# Mutating an antibody Fv against 30S ribosomal protein S23

One phenylalanine dominates this site, sitting on a helix where three antibody loops converge. It belongs to our target, 30S ribosomal protein S23 from the Bacteroidota/Chlorobiota group. Every structure and outcome here is computed from models of the interface, and none is measured.

Target: MFILKQKIGAFSKDYSLKDQIRRAAVSVLLNISEGFCRKTHKEFKQFLFFAHGSLGEIQSALYVALDQEYISQKIFKEIYEKCEEDSKKISGLIKSL

Starting Fv: VH: QVQLVQSGAEVKKPGSSVKVSCKASGGSISKNAVSWVRQAPGQGLEWMGWIVPIYDVTNYAQKFQGRVIITADESSNTAYMELNSLKSEDTAVYYCAKEPDRGGPFYKSGLALEFAIWGQGTMVTVSS VL: DIVLTQTPLSLPVSLGDQASISCRSSQSVVNAFGQTLLHWYLQKPGQSPKLLIYKVSNRFSGVPDRFSGSGSGTDFTLKISRVEAEDLGVYFCSQVGQYYIVTFGAGTKLELK

Folding the sequences together gives this model.
């Protein structure tokens, strides 16, 4: 899961955007965990799909953070690519179920 | 310029099932949610559920859970809604509706479910 | 489920009037990502609904600029600056909640006096 506090100093000044990214990151974890607790592949797929959407929200917020200069290009690329990686894994799992 | 064309009107007896089709042209249904919305005569709109065909992921309104099955066939570019155990109160026009084609980057992740594209509607009458 | 309450249920107007339609939600419709997925539709007699406004205030393609949407939290408004005959019909609001569950308001009929 992505932790922004260690790598983003100026980000602490924009509670709205920081909060959006944290909520989206927590949502990814909660939906994956909830999916593992479900009895059926159909329910598991639903929660994986919700988690996939939350990863996209993190990526969208990262563009805004970069545009506002809250994060460096290096940090943007690092976190963005991690989101891409996780999204591909989740999509593959959804399609396999 | 996506268009949704639905199957024709149906008359059904209580306790039976109906399956309505929704064929898309001018664009693919695969990567976007297709929803089903019904409207009883003289009444408002009632959302029933959606499917995202490429993932075969569905969700349904609680009222219809256990009675509705929404499916899609990507090869025919067609979505389907099946409603089981029909009652007279299920008499309604059934619409399929679709959000705009998913384009562009990830900032539009998740479903927004603004129904930009609607089928013509399918009248289903349930009577003894 | 989130309940959307539209007022008025019937809105008699003369052509050229301003019209204002309210949609109030039973709880906040701002999702976990800070988005407000509140949409407006017009259904003319004998027709399928048509999208007018999405995400509170964005006019859909081809919708005249006399239509505007506003609001936040639980209170949302659709305004028509000068009603034309083609604007008559039933207006519905919708919202998209957790797990992408959709609900509609009961509708507001815009009709001639």
């Amino acid at each position: 899961m992505f932790i922004l506090k260690q790598k983003i100093g100026a980000f602490s000044k924009d509670y709205s955007l920081k909060d959006q990214i944290r909520r989206a990151a927590v949502s990814v974890l909660l939906n994956i965990s909830e999916g593992f607790c479900r009895k059926t592949h159909k329910e598991f797929k639903q929660f994986l799909f919700f988690a996939h959407g939350s990863l996209g929200e993190i990526q969208s917020a990262l563009y805004v953070a970069l545009d506002q200069e809250y994060i460096s290009q290096k940090i943007f690329k690092e976190i963005y690519e991690k989101c891409e990686e996780d999204s591909k894994k989740i999509s593959g799992l959804i399609k396999s179920l | 310029q996506v268009q949704l064309v639905q199957s024709g009107a149906e008359v059904k007896k209580p306790g039976s099932s109906v399956k309505v089709s929704c064929k898309a042209s001018g664009g693919s249904i695969s990567k976007n949610a297709v929803s089903w919305v019904r409207q009883a005569p003289g009444q408002g709109l009632e959302w029933m559920g959606w499917i995202v065909p490429i993932y075969d992921v569905t969700n349904y309104a609680q009222k219809f859970q256990g009675r509705v099955i929404i499916t899609a066939d990507e090869s025919s570019n067609t979505a389907y809604m099946e409603l089981n155990s029909l009652k007279s109160e299920d008499t309604a026009v059934y619409y399929c509706a679709k959000e705009p084609d998913r384009g562009g980057p990830f900032y539009k992740s998740g479903l927004a479910l603004e129904f930009a594209i609607w089928g013509q509607g399918t009248m289903v009458t349930v009577s003894s | 489920d989130i309940v959307l309450t539209q007022t008025p249920l019937s809105l008699p107007v003369s052509l050229g009037d301003q019209a204002s339609i309210s949609c109030r939600s039973s709880q906040s419709v701002v999702n976990a990502f800070g988005q407000t997925l509140l949409h407006w539709y017009l259904q003319k007699p004998g027709q399928s609904p048509k999208l007018l406004i999405y995400k509170v205030s964005n006019r859909f393609s081809g919708v005249p600029d006399r239509f505007s949407g506003s609001g936040s939290g639980t209170d949302f408004t659709l305004k028509i600056s000068r009603v034309e005959a083609e604007d008559l019909g039933v207006y519905f609001c919708s919202q998209v909640g957790q797990y992408y569950i959709v609900t509609f308001g009961a509708g507001t009929k815009l009709e001639l006096k």

H: and L: mark the binder's heavy and light chains, and unprefixed residues are the target's. Numbering is sequential along each chain, not Kabat or IMGT.

That phenylalanine is F49, initially surrounded by H:W50, H:V52, H:Y55 and H:V57 from CDR-H2, H:L111 from CDR-H3 and L:Y100 from CDR-L3. Each mutant is built on and compared with the baseline, the best design so far.

## H:Y107D + H:S109Y + H:L111K + L:F33Y

Under these mutations, predicted affinity moves downward. Originally, H:L111 rests against F49, L:F33 in CDR-L1 covers A24, S27, S54 and E57, H:S109 skims the helix around G53, and H:Y107 has no stable partner. The mutant cannot be placed reliably, so its contacts are unknown. Lysine's charge may suit F49 poorly, but no single mutation can be blamed.

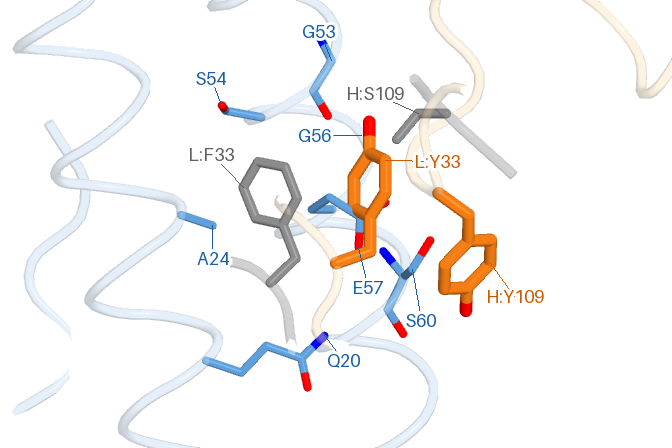
L:F33Y and H:S109Y, overlaid on the baseline pose near A24, G53 and E57, with old side chains gray, new ones orange and target residues blue. Throughout, dashed lines are the polar contacts of just the one model drawn; the text goes by what most predictions agree on, which may be fewer bonds.

## H:D56L + H:V57T + H:Y107G + L:F33V

Predicted binding strength for this mutant seems far lower than for the baseline, and its pose is uncertain. Leucine cannot keep the salt bridge from H:D56 to K45, threonine adds polarity where H:V57 meets K45, Q46 and F49, and valine offers less surface than L:F33. Glycine may also loosen CDR-H3.

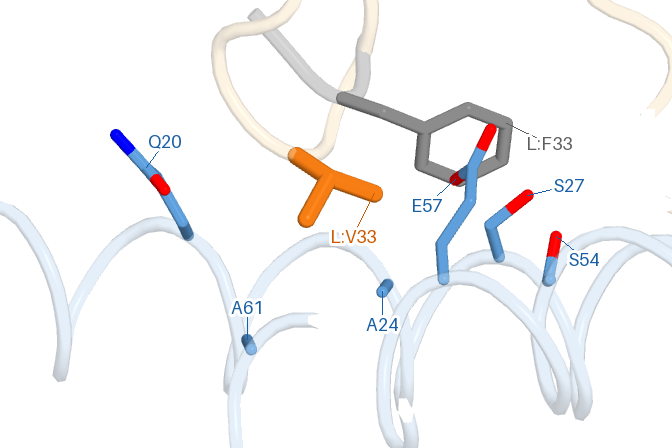
L:F33V beside A24, S27, S54 and E57.

## H:F106P

Introduced into the binder, H:F106P gives a predicted affinity that is roughly conserved. This CDR-H3 phenylalanine only brushes S60, and the proline only brushes H52, so there is apparently little to lose. Neighbouring H:Y107 gains a backbone hydrogen bond to H52 and leans on K88, without net benefit. The baseline stays.

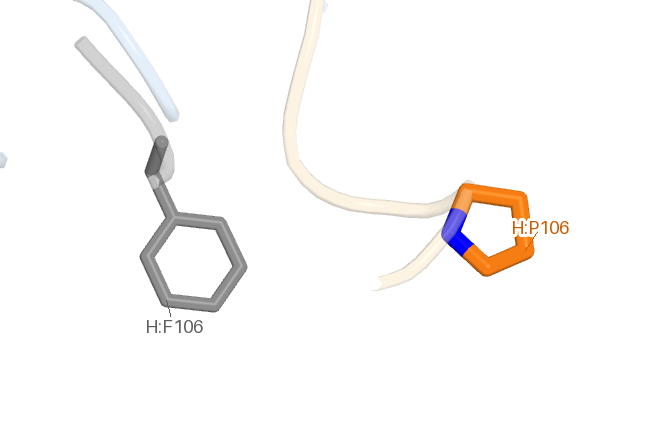
H:F106P, with the old binder overlaid on the new pose and no target residue close enough to draw.

## H:S109D + H:L111T + L:Q35E

When these mutations are applied, contact with the target should weaken sharply. No dependable pose emerges. H:S109 and L:Q35 both graze E57 in the baseline, so making them acidic plausibly causes repulsion, while threonine trims the leucine that lies against F49.

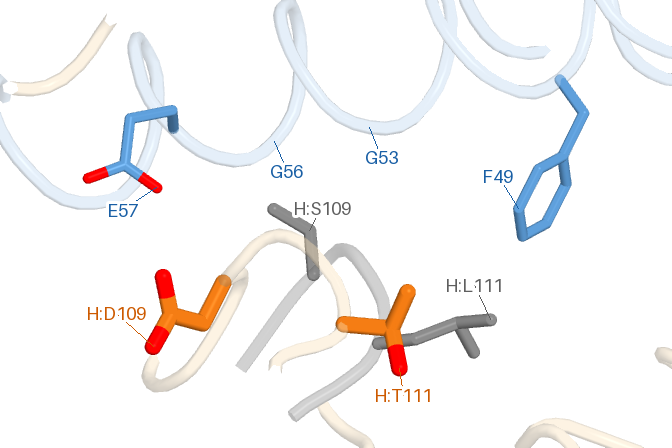
H:S109D and H:L111T near F49, G53, G56 and E57.

## L:Y99A

Here L:Y99A is examined, and predicted binding is greatly diminished by it. The CDR-L3 tyrosine lies against F47 and F50, and without it the model finds no convincing arrangement. Alanine is probably too short to cover those rings.

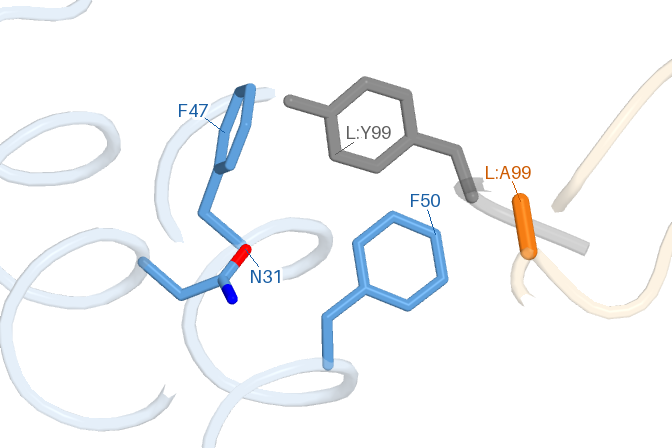
L:Y99A beside N31, F47 and F50.

## H:I54T + H:D56N + L:Y100T

With these mutations, computed binding comes out much weaker than for the baseline, and the docking is unreliable. H:I54T shortens a side chain resting on K95, H:D56N removes the charge paired with K45, and L:Y100T takes a ring away from F49 and F50. Any of them could contribute.

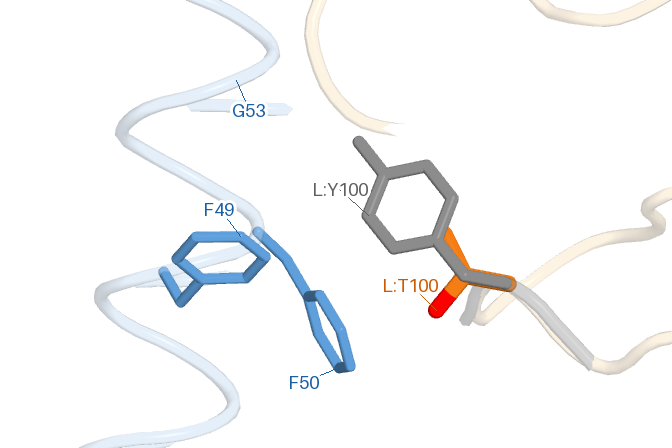
L:Y100T, overlaid on the baseline pose near F49, F50 and G53.

## H:V52L + L:F33S + L:Y100M

Under this combination, predicted affinity drops steeply, leaving no trustworthy pose. H:V52 and L:Y100 both touch F49, and their replacements stay hydrophobic but change shape, which may spoil the fit. Serine also gives up most of the surface that L:F33 lays over A24 and its neighbours.

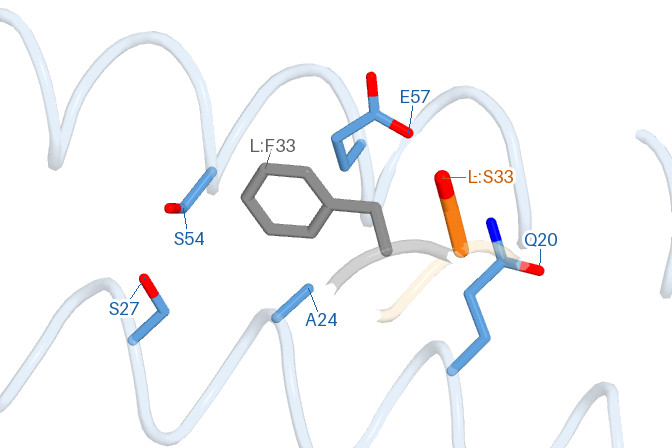
L:F33S, overlaid on the baseline pose near A24, S27, S54 and E57.

## H:G110D

Modelled binding strength for the H:G110D mutant seems lower than for the baseline. This CDR-H3 glycine just reaches G53, one helical turn from E57. The mutant's placement is uncertain, but a carboxylate so near a glutamate is a likely problem.

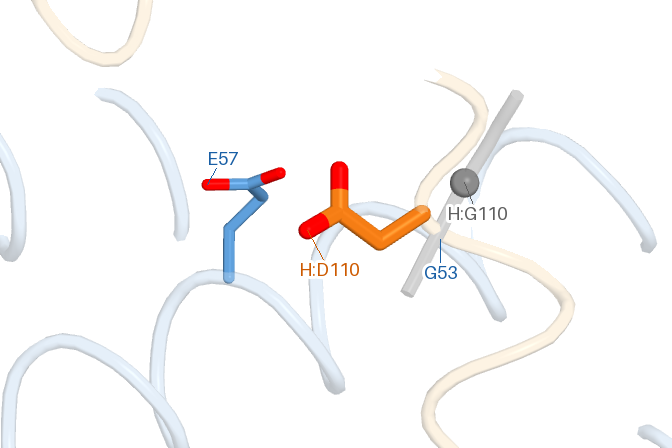
H:G110D beside G53 and E57.

## H:G110S

Introduced into the binder, H:G110S gives an improved predicted affinity. Where glycine hardly meets G53, serine settles against G53 and E57, hydrogen bonding to E57 through both backbone and side chain. H:W50 also picks up F50. Serine and aspartate together suggest that there is room for a small side chain here, and that E57 prefers a neutral donor to another acid. This becomes the baseline.

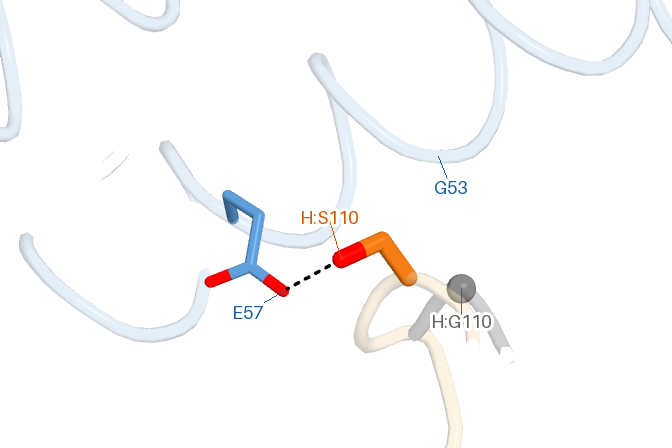
H:G110S beside G53 and E57.

## H:K108Y

When H:K108Y is applied, contact with the target should weaken. The CDR-H3 lysine forms a salt bridge with E84, whereas tyrosine merely grazes H52. H:S110 also loses its packing against G53 and E57, so the cost seems to spread along the loop.

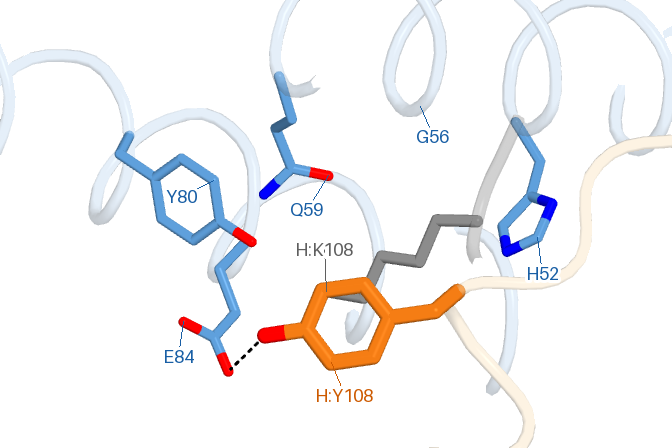
H:K108Y near H52, Q59 and E84.

## H:S109G + L:A32L + L:F33L + L:Y99R

Here these mutations are examined together, and predicted binding is enhanced by them. L:R99 keeps the tyrosine's contact with F47 and F50 and adds a salt bridge to E43, despite nearby positive R38. Unlike alanine, arginine is long enough to lie across the rings.

L:L32 reaches L30, where alanine only skimmed R23 and A24, while L:L33 keeps A24 but releases S54 and E57. H:S109G gives up a hydrogen bond to S60.

Elsewhere, H:F106 gains Y63 and Y80, and H:K108 gains G56. CDR-H2 loses the contacts of H:W50 with F49 and H:I54 with K95, plus the H:Y55 hydrogen bond to S91. Credit belongs to the whole set, which becomes the baseline.

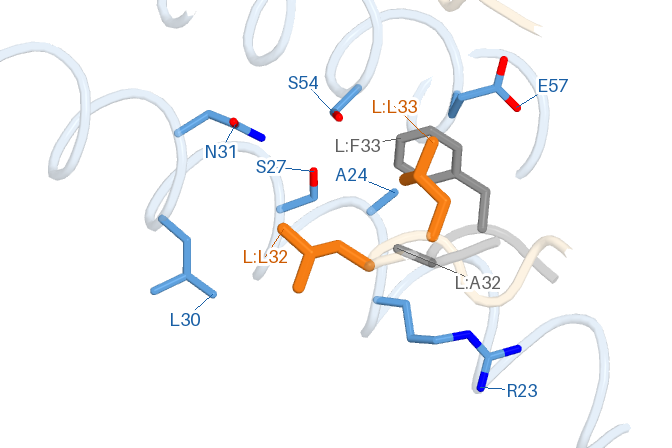
L:F33L and L:A32L near A24, S27, L30 and E57.

## H:I54E + H:D101E + H:F106P

With these mutations, predicted binding comes out stronger than for the baseline, though the contacts do not explain why. Like the isoleucine, H:E54 only skirts K95, and H:E101 has no more of a partner than the aspartate did. H:P106 keeps Q59, S60 and Y63 but loses Y80.

Long-range attraction to K95 or a stiffer CDR-H3 might help, although the proline alone made no difference on the starting design. All are carried into the baseline.

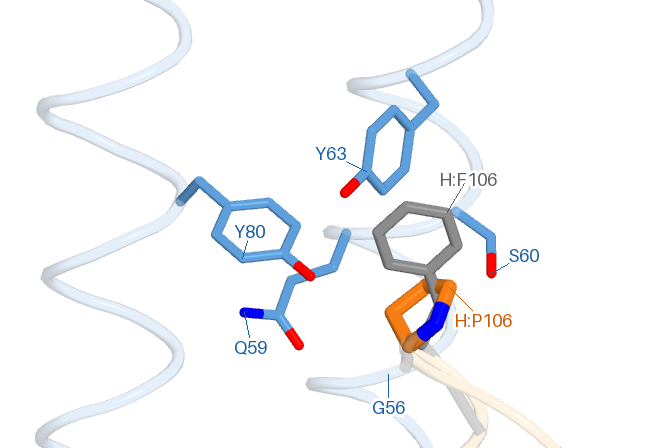
H:F106P near Q59, S60, Y63 and Y80.

## H:K108Y on the updated baseline

Under H:K108Y, predicted affinity falls steeply. The lysine now runs along H52, L55, G56 and S87, hydrogen bonds to Q59, makes a backbone hydrogen bond to H52 and pairs with E84. Tyrosine keeps only the packing on H52, and L:L32 leaves L30. H:E54 settles on K95 and H:Y55 regains its bond to S91, without compensating. The penalty is probably larger than before because the lysine now does more.

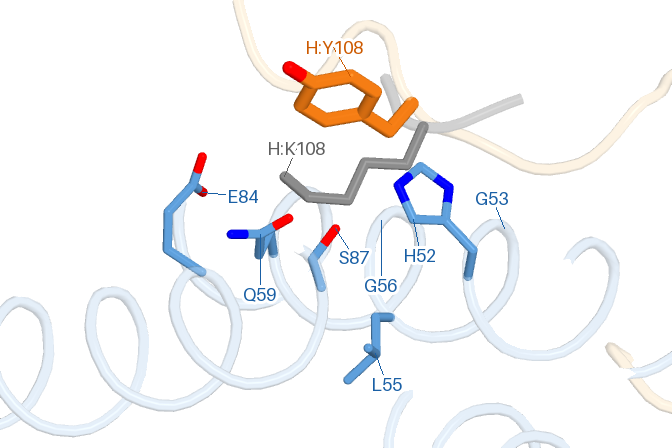
H:K108Y near H52, L55, Q59, E84 and S87.

## H:V57E + H:K108S + L:G34D + L:R99L

Predicted binding strength for this mutant seems far below the baseline, with no credible pose. H:K108S and L:R99L remove the charges paired with E84 and E43, and H:V57E puts an acid against F49. L:G34D offers an acid near R23, but any benefit is hidden by the combined loss.

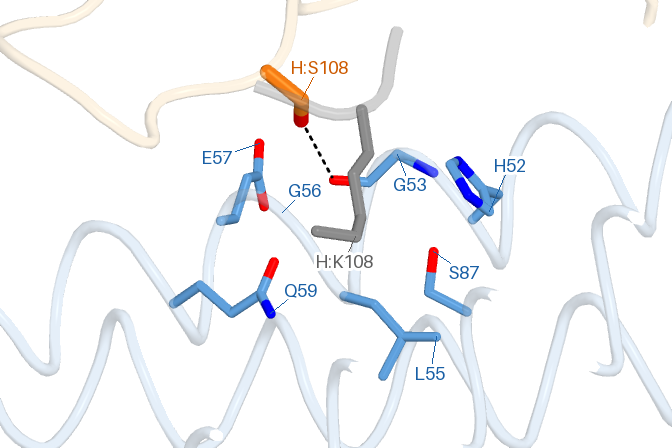
H:K108S near H52, G56, Q59 and S87.

## H:N59R

Introduced into the binder, H:N59R gives a badly compromised predicted affinity. Both residues hydrogen bond to Q46 from CDR-H2, so the damage appears to be indirect. L:R99 loses E43 and Q46 and pairs with E34 instead, while H:S110 loses its packing on E57. A new bond from H:K108 to S87 does not offset this. The added arginine may displace L:R99 through bulk or like charge.

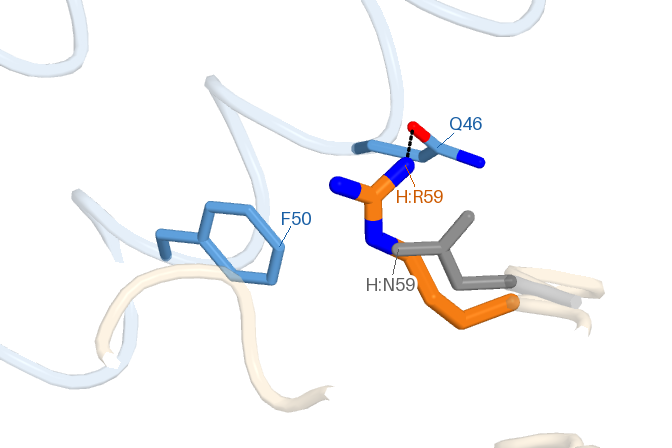
H:N59R beside Q46 and F50.

## H:N32E + H:K108Y + H:E114D

When these mutations are applied, contact with the target should weaken. H:32 in CDR-H1 and H:114 in CDR-H3 have no lasting target contact before or after. H:Y108 just skims H52, G53 and G56, giving up the lysine's network, and L:L32 loses L30. H:S110 gains backbone hydrogen bonds to G53 and E57, and H:Y55 bonds to S91. Given its solo results, H:K108Y is the likeliest cause.

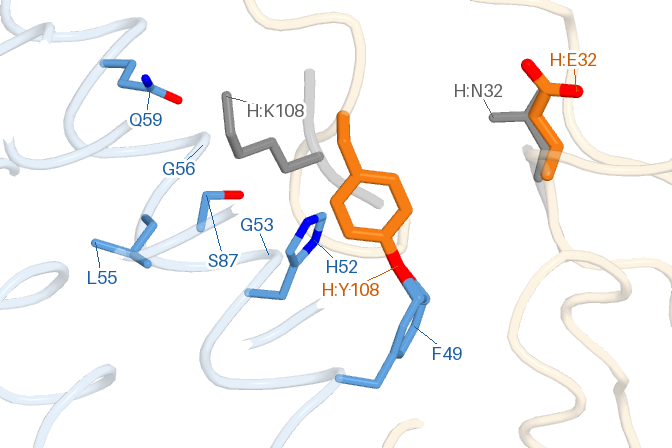
H:K108Y and H:N32E, with F49, H52, G56 and Q59 among the target residues drawn.

## What this target wants

The best design carries H:I54E + H:D101E + H:F106P + H:S109G + H:G110S + L:A32L + L:F33L + L:Y99R. It is predicted to bind far better than the start, with a confidently modelled interface.

Final Fv: VH: QVQLVQSGAEVKKPGSSVKVSCKASGGSISKNAVSWVRQAPGQGLEWMGWIVPEYDVTNYAQKFQGRVIITADESSNTAYMELNSLKSEDTAVYYCAKEPERGGPPYKGSLALEFAIWGQGTMVTVSS VL: DIVLTQTPLSLPVSLGDQASISCRSSQSVVNLLGQTLLHWYLQKPGQSPKLLIYKVSNRFSGVPDRFSGSGSGTDFTLKISRVEAEDLGVYFCSQVGQRYIVTFGAGTKLELK

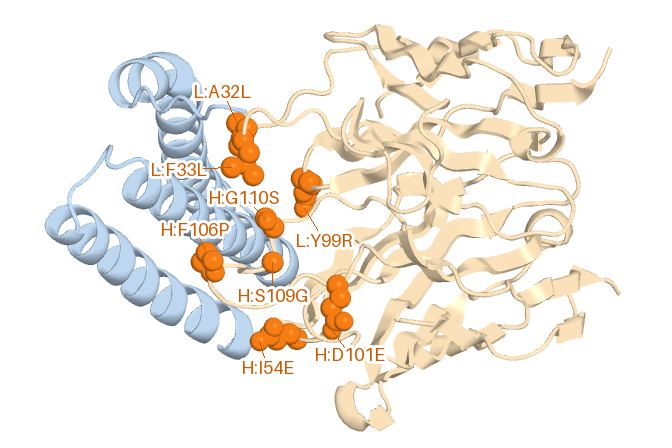
The final complex, with the target pale blue, the binder pale orange and side chains that differ from the start as orange spheres.

The predictions favor hydrophobic cover for F49 from H:V52, H:Y55, H:V57 and H:L111, and aromatic cover for F50 from H:W50 and L:Y100. L:99 needs a long side chain across F47 and F50, and arginine also reaches E43. Leucines at L:32 and L:33 suit the helix carrying A24 and L30, though they are never tested alone.

Among polar contacts, the clearest predicted preferences are lysine at H:108, reaching Q59 and E84, and a small neutral donor at H:110 for E57. Keep H:N59 on Q46, along with the backbone hydrogen bonds from H:D56 and H:T58 to K45 and Q46.

The models argue against acids facing E57, tyrosine at H:108, alanine at L:99 and arginine at H:59. Shrinking or charging the residues around F49 also looks risky, though that evidence comes only from combined mutations.